Side-chain changes in a minibinder for molybdopterin synthase

The target was the catalytic subunit of molybdopterin synthase from Pyrenophora tritici-repentis.

Target sequence: MSTTESQSYTADIPSERVVKTTDTIHVELTPHDLDSLAATRFVRSPSAGATVLFIGTTRDSFNNEPVSSLAYTSYTPLAISTLFKIATSILAKHSCTKIAIIHKLGECPIGEESIVIAVSAPHRQAAWRAGEETLEETKDRAEIWKLERFKGGEGVWRANRDGQKGVKVEGGKEGVEAKH

Starting binder sequence: MTNEELQNVELSDEATDYLSMLIRIIMKPGIPRAEFKESIREVFEKARREGASEEIRELVYLLARYIARMLAPFDPSWAIKAELIEQAYNEVES

Structure prediction before any mutation:
């Protein structure tokens, strides 16, 4: 049993980034601020004429509800493997050149970057399509969970996908609740 | 295994598949306790029927319980889920 000072989502956040990198794939889970330009440098290649960069940031609301704080947690041995599988699949499917997927763990204040995806490809169409699909697959499949605190002090854990509901605690009168 | 050891486990594809099934159940919103426990039990039973080793079955159980406990400080319902996971595992493996 840990002390009460370890009550936050950061209690099990690794102190160092968790990374899996090949010549063409970089996937990362990190407690540190994200560096989107480093991601673009990783995916640069003489054979790639196009690079697409997506940056996700914490908004001040979710489903029209004000968010007071946001944090991310993960079971990193599984999540890093899932990110790598996504990158591998997308790289082959769209014939892109290189992919980077980097996700923040721990507290992610409003306006801060939570996810960076960079994709390079010979031409722009493959880069755009791969970038979009990489984001969708990451949100759908990666074992990264977010805690959203709303005004009123309730916390809700949600999957890291658009529109998915988390588990609501009693007193979440402004949150969307699943029936039953 | 310690929490530190569980955080550093190298997962086989087989263990990953079973754990992913359990995580999807753990993360379901609004699931009644009896339905939760039964769904968890079904994954443990599936692992036995498919011949997963005792080592894999135990590892997957410990990880599922650890993940539910990791979330418990934020919502006490996660501590209940961890208990139900343990009950289901013990019943299947008894």
């Amino acid at each position: 049993m840990s002390t009460t000072e370890s009550q936050s989502y950061t209690a099990d956040i690794p102190s160092e980034r968790v990374v899996k990198t090949t010549d063409t794939i970089h996937v990362e889970l990190t407690p540190h601020d994200l560096d989107s330009l480093a991601a673009t440098r990783f995916v640069r290649s003489p054979s790639a004429g196009a690079t697409v960069l997506f940056i996700g940031t914490t908004r001040d609301s979710f489903n029209n509800e004000p968010v007071s704080s946001l944090a991310y947690t993960s079971y990193t041995p599984l999540a890093i493997s899932t990110l790598f599988k996504i990158a591998t699949s997308i790289l082959a499917k769209h014939s892109c050149t290189k992919i980077a997927i980097i996700h923040k763990l721990g507290e992610c204040p409003i306006g801060e970057e939570s996810i960076v995806i960079a994709v390079s490809a010979p031409h722009r169409q493959a880069a755009w399509r791969a970038g979009e699909e990489t984001l969708e697959e990451t949100k759908d499949r990666a074992e990264i969970w977010k805690l959203e605190r709303f005004k009123g002090g309730e916390g809700v854990w949600r999957a890291n996908r658009d529109g998915q509901k988390g588990v609501k605690v009693e007193g979440g009168k402004e949150g969307v609740e699943a029936k039953h | 295994m310690t929490n530190e050891e569980l955080q550093n486990v190298e997962l086989s594809d087989e263990a990953t598949d079973y754990l992913s099934m359990l995580i999807r159940i753990i993360m379901k919103p609004g699931i009644p306790r009896a339905e939760f426990k039964e769904s968890i039990r079904e994954v443990f039973e599936k692992a036995r029927r498919e011949g997963a080793s005792e080592e894999i079955r135990e590892l997957v159980y410990l990880l599922a319980r650890y993940i539910a406990r990791m979330l418990a400080p934020f919502d006490p319902s996660w501590a209940i889920k961890a208990e139900l996971i343990e009950q289901a595992y013990n019943e299947v493996e008894s």

Every structure and every effect on binding described here was computed rather than measured.

Upon Phe74Glu, the complex was predicted to form less readily. At the end of the binder's fourth helix, Phe74 had rested against the target's Tyr9, Leu147 and Trp157. Glutamate only grazed the target's Gln7, and the binder shifted. A charged group was probably a poor match for that greasy patch in this pose. The starting design remained the template.

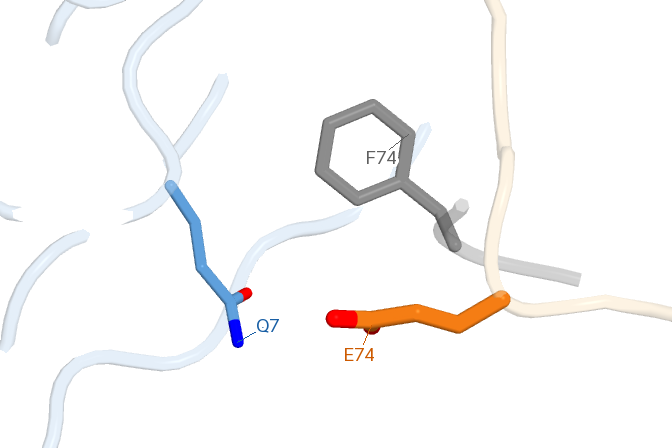
Phe74Glu near target Gln7, with the old binder laid onto the new pose, the old side chain in gray, the new one in orange and the target in blue. Only one of the repeated predictions is pictured each time, with dashes for its possible hydrogen bonds; the text follows the consensus of the predictions, so the two can differ.

When Ile23Ser was modeled, the complex was stabilized. In the second helix, isoleucine and serine alike made only glancing contact with the target's Leu78, Glu143 and Trp145. The binder moved, however, and its Ser20 gained a hydrogen bond to target Glu143, while its Arg24 formed a salt bridge with target Asp140 and a hydrogen bond to that residue's backbone. The smaller side chain may have let its polar neighbors reach these acids. This mutant became the template.

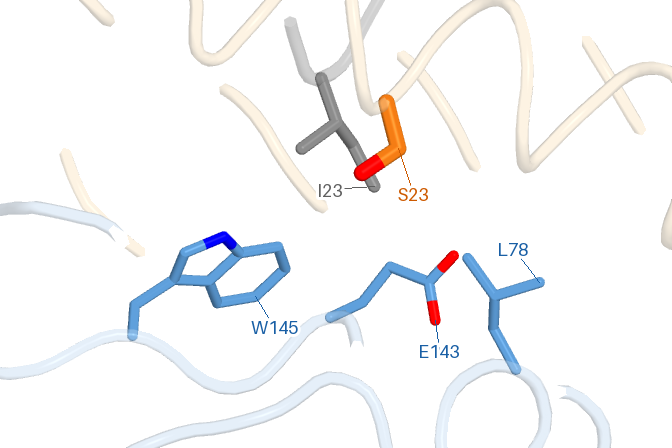
Ile23Ser beside target Leu78, Glu143 and Trp145.

The Asp75His change seemed to help predicted binding slightly. In the loop after the fourth helix, aspartate had just brushed the target's Val169. Histidine lay against target Lys173 and Glu174 and hydrogen-bonded to the backbone of Lys173. A largely neutral ring may sit more comfortably beside a glutamate than another acid would. His75 joined Ser23 in the template.

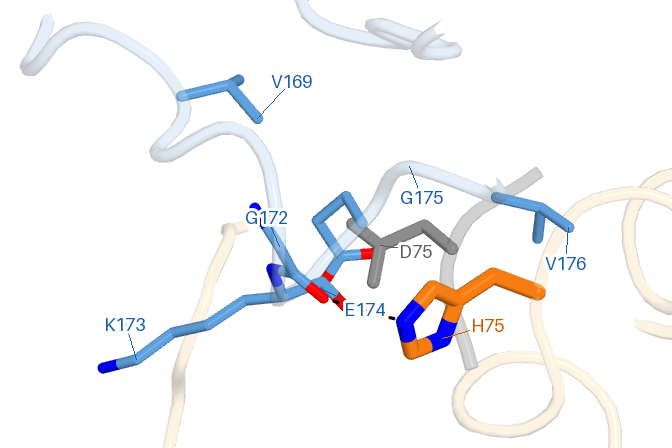
Asp75His with the target stretch that includes Val169, Lys173 and Glu174.

Once Met70Arg + His75Asp was introduced, the predicted interaction persisted at about the same strength. Met70, in the fourth helix, had leaned on target Tyr75, whereas arginine formed salt bridges with target Glu5 and Asp12. In the shifted pose, binder residue 75 traded the target's Lys173 and Glu174 for Gly175 and Val176, and binder Ser20 lost its hydrogen bonds to target Thr82 and Glu143. Gains and losses may have canceled, and neither change was kept.

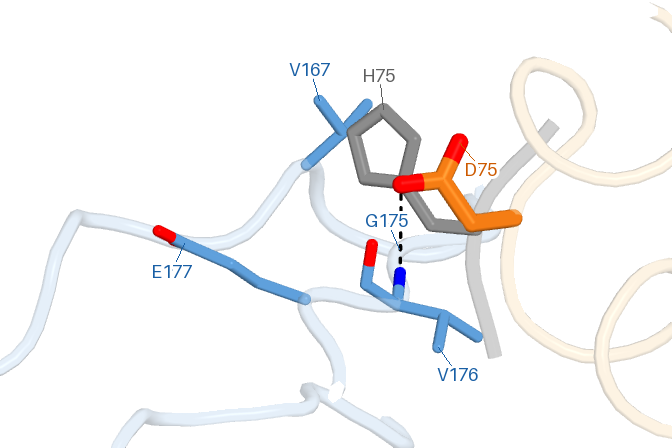
His75Asp near target Gly175 and Val176, with the old binder laid onto the new pose.

Upon Phe74Gly, the modeled complex formed about as readily as before. In this template the ring's only close partner was target Tyr9, and glycine left just a faint contact with target Gln7. The binder resettled, bringing its Leu11 onto target Pro77 and its Gln7 into a hydrogen bond with target Asp12. The ring apparently mattered less here than in the starting design, or these contacts made up for it. The template kept Phe74.

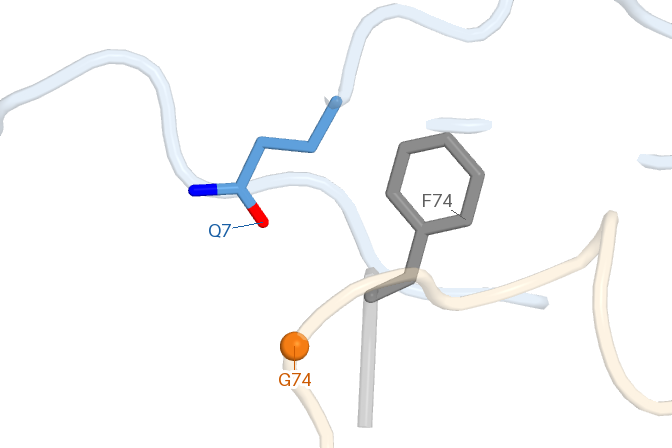
Phe74Gly near target Gln7, with the old binder superimposed on the new pose.

When Phe74Gly + His75Asp was modeled, the stability of the complex was essentially unaffected. Gly74 only skimmed the target around Leu147 and Trp157, and Asp75 hardly reached target Gly175, so the close contacts of both rings were gone. The binder again shifted, with its Gln7 meeting target Asp12 and its Leu11 meeting target Pro77. This suggested that other parts of the interface could compensate for this corner. The template stayed as it was.

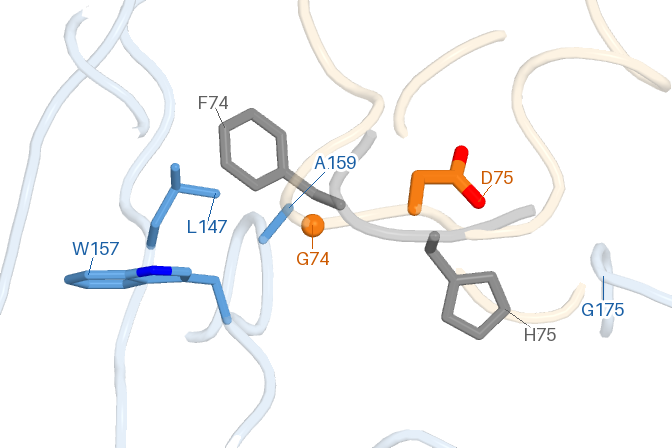
Phe74Gly + His75Asp with target Leu147, Trp157, Ala159 and Gly175, the old binder laid onto the new pose.

The Met27Leu change seemed to hurt badly, with a large drop in predicted binding. Met27, in the second helix, had rested on target Trp145. Leucine kept that partner and added target Val176 and Glu177, but the pose changed. Binder Ser20 lost its hydrogen bond to target Thr82, and the salt bridge to target Lys85 passed from binder Asp17 to Asp13. Leucine's forked end may have fitted the tryptophan differently from flexible methionine, though the contacts did not explain so large a loss. Met27 was retained.

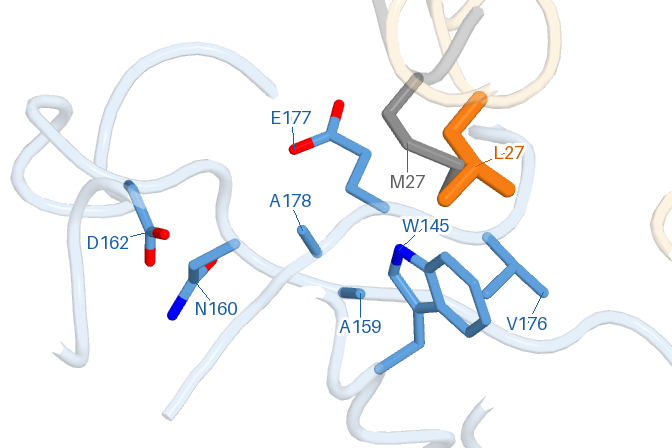
Met27Leu among target residues including Trp145, Val176 and Glu177.

Once Met27Ile was introduced, the predicted interaction held roughly steady. Isoleucine also lay on target Trp145 and reached target Arg161, while the binder stayed in place. Binder Arg24 lost its salt bridge to target Asp140, and binder Gly30 gained a backbone hydrogen bond with target Glu177. Since leucine and isoleucine are equal in size and similarly greasy, their different outcomes pointed to shape as the deciding property. The template was unchanged.

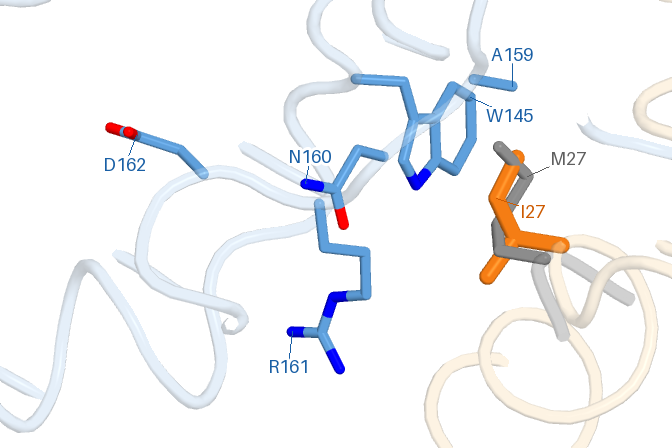
Met27Ile with target Trp145 and the loop around Arg161.

Upon Pro29Tyr, the complex was predicted to form about as readily as with the template. This loop proline had only light contact with target Val167. Tyrosine hydrogen-bonded to the backbone of target Ala159 and Asn160 and also pressed against Gly166 and Glu174. Yet the binder moved, losing the contact of its Leu63 with target Tyr75 and the bond from its Ser20 to target Thr82. Richer local contacts brought no net benefit, and the proline stayed.

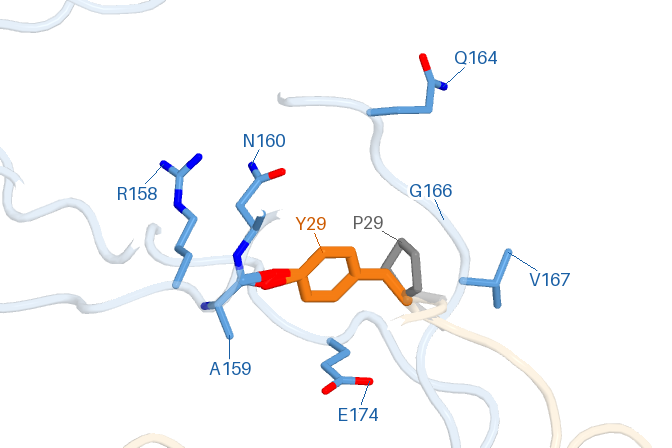
Pro29Tyr among target residues including Ala159, Asn160, Gly166 and Val167.

When Arg69Leu + Phe74Glu was modeled, the complex was about as stable as before. Position 69, in the fourth helix, had no lasting contact with the target as either residue. Glu74 stayed against target Tyr9, as phenylalanine had, while also touching Trp157 and hydrogen-bonding to the backbone of target Gln7. Glutamate had been harmful in the starting design, but here it found partners without displacing the binder. Both the template and residue 69 differed, so the cause of that tolerance was unclear. Neither change was carried forward.

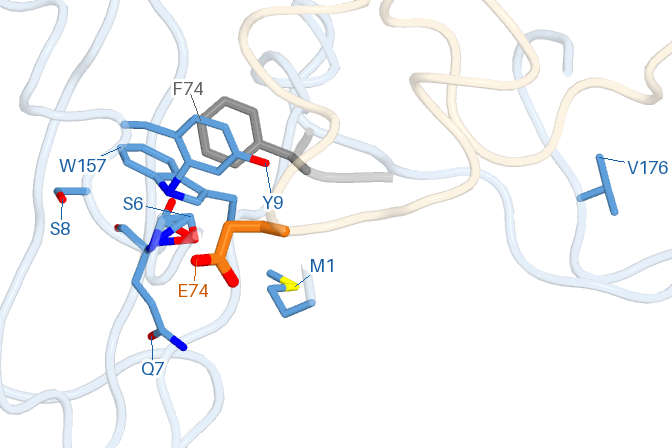
Phe74Glu with target residues including Gln7, Tyr9 and Trp157.

The Tyr61Phe + Leu63Gly pair seemed to help predicted binding. Both positions lay in the fourth helix, where neither ring at 61 made steady contact with the target. Leu63 had rested on target Tyr75, which glycine scarcely reached. The gains appeared in the binder's first loop, where Val9 and Leu11 settled on target Pro77 and Glu10 formed a salt bridge with target Lys20. Removing bulk may have given that loop room to approach, but neither change was tested alone. Both entered the template.

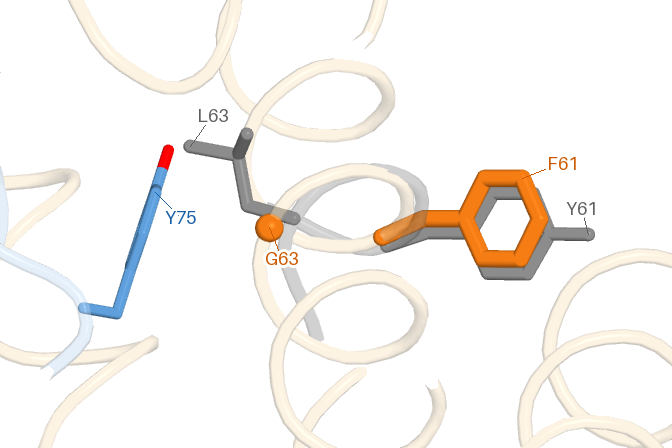
Tyr61Phe + Leu63Gly, shown with target Tyr75.

Once Thr16Asp + Trp78Phe was introduced, the predicted interaction weakened. Thr16, in the second helix, had nestled against target Ser81 and Lys85. Aspartate preserved a hydrogen bond to Ser81 and formed a salt bridge with Lys85, but lost the snug fit. In the fifth helix, the smaller ring at 78 moved from target Val167 to Val169. The binder shifted, and its Glu10 parted from target Lys20. The new charge pair apparently could not offset these losses, though either change could have been responsible. Both were dropped.

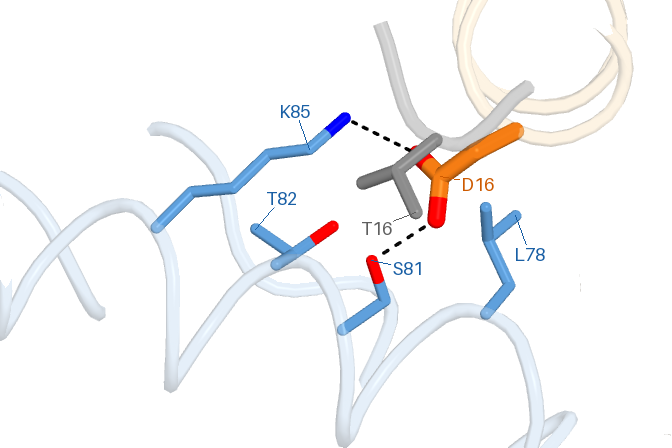
Thr16Asp beside target Leu78, Ser81, Thr82 and Lys85.

Upon Asp17Trp + Pro73Tyr, the modeled complex formed less readily. Asp17, in the second helix, had made a salt bridge with target Lys85, whereas tryptophan found no stable partner. In the fourth helix, Tyr73 reached target Thr10 and Ala11, where proline had made no steady contact. The pose shifted, and the bridge from binder Glu10 to target Lys20 broke again. Losing these charge pairs plausibly outweighed the new packing, and the template was kept.

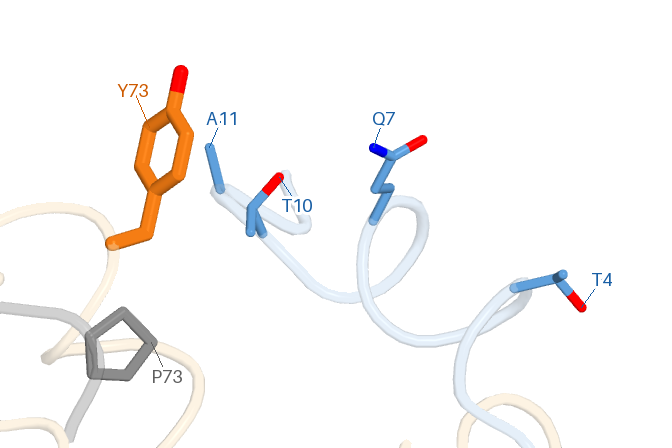
Pro73Tyr with target Thr4, Gln7, Thr10 and Ala11.

When Gly63Ile + Phe74Trp was modeled, the complex was destabilized. Isoleucine restored close contact with target Tyr75, and tryptophan added target Arg149 and Trp157 to phenylalanine's partners, Tyr9 and Leu147. But the binder moved, separating its Val9 from target Pro77 and its Glu10 from target Lys20. That fitted the idea that bulk at 63 kept the first loop away, although the tryptophan might also have been responsible. Neither change was adopted.

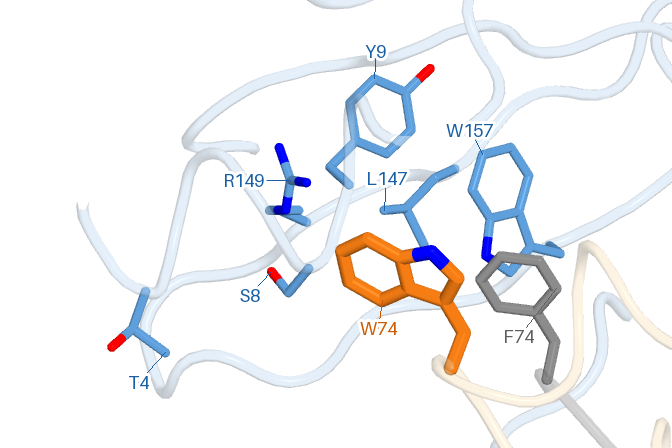
Phe74Trp among target residues including Tyr9, Leu147, Arg149 and Trp157.

The best design overall carried Ile23Ser + Tyr61Phe + Leu63Gly + Asp75His. It was predicted to bind far better than the starting design, and its interface was modeled with confidence.

Final binder sequence: MTNEELQNVELSDEATDYLSMLSRIIMKPGIPRAEFKESIREVFEKARREGASEEIRELVFLGARYIARMLAPFHPSWAIKAELIEQAYNEVES

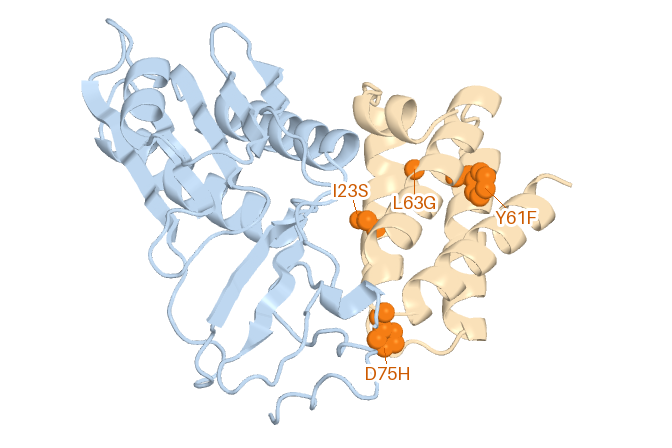
The whole final complex, with the target in pale blue, the binder in pale orange and the side chains that differ from the start as orange spheres.

Against this target, the predictions favored a hydrophobic center with polar partners around it. The binder's Val9, Leu11 and Leu19 covered the target's Pro77 and Leu78, its Tyr66, Ile67 and Met70 gathered around target Tyr75, and its Met27 and Ile67 met target Trp145. Acids at binder positions 10 and 17 paired with target Lys20 and Lys85, while small hydroxyl side chains at 16 and 20 bonded to target Ser81 and Glu143. Many of these positions were never varied, so their roles were inferred from the modeled structure.

The predictions also favored a small polar residue at binder position 23, glycine at 63 together with phenylalanine at 61, methionine or isoleucine at 27 and, slightly, histidine at 75. Phenylalanine was a sound choice at 74, although its importance depended on the rest of the design. They argued most strongly against leucine at 27, and also against the paired changes that moved the binder and pulled its Glu10 from target Lys20. Larger side chains that collected local contacts while displacing the rest of the interface brought no predicted gain.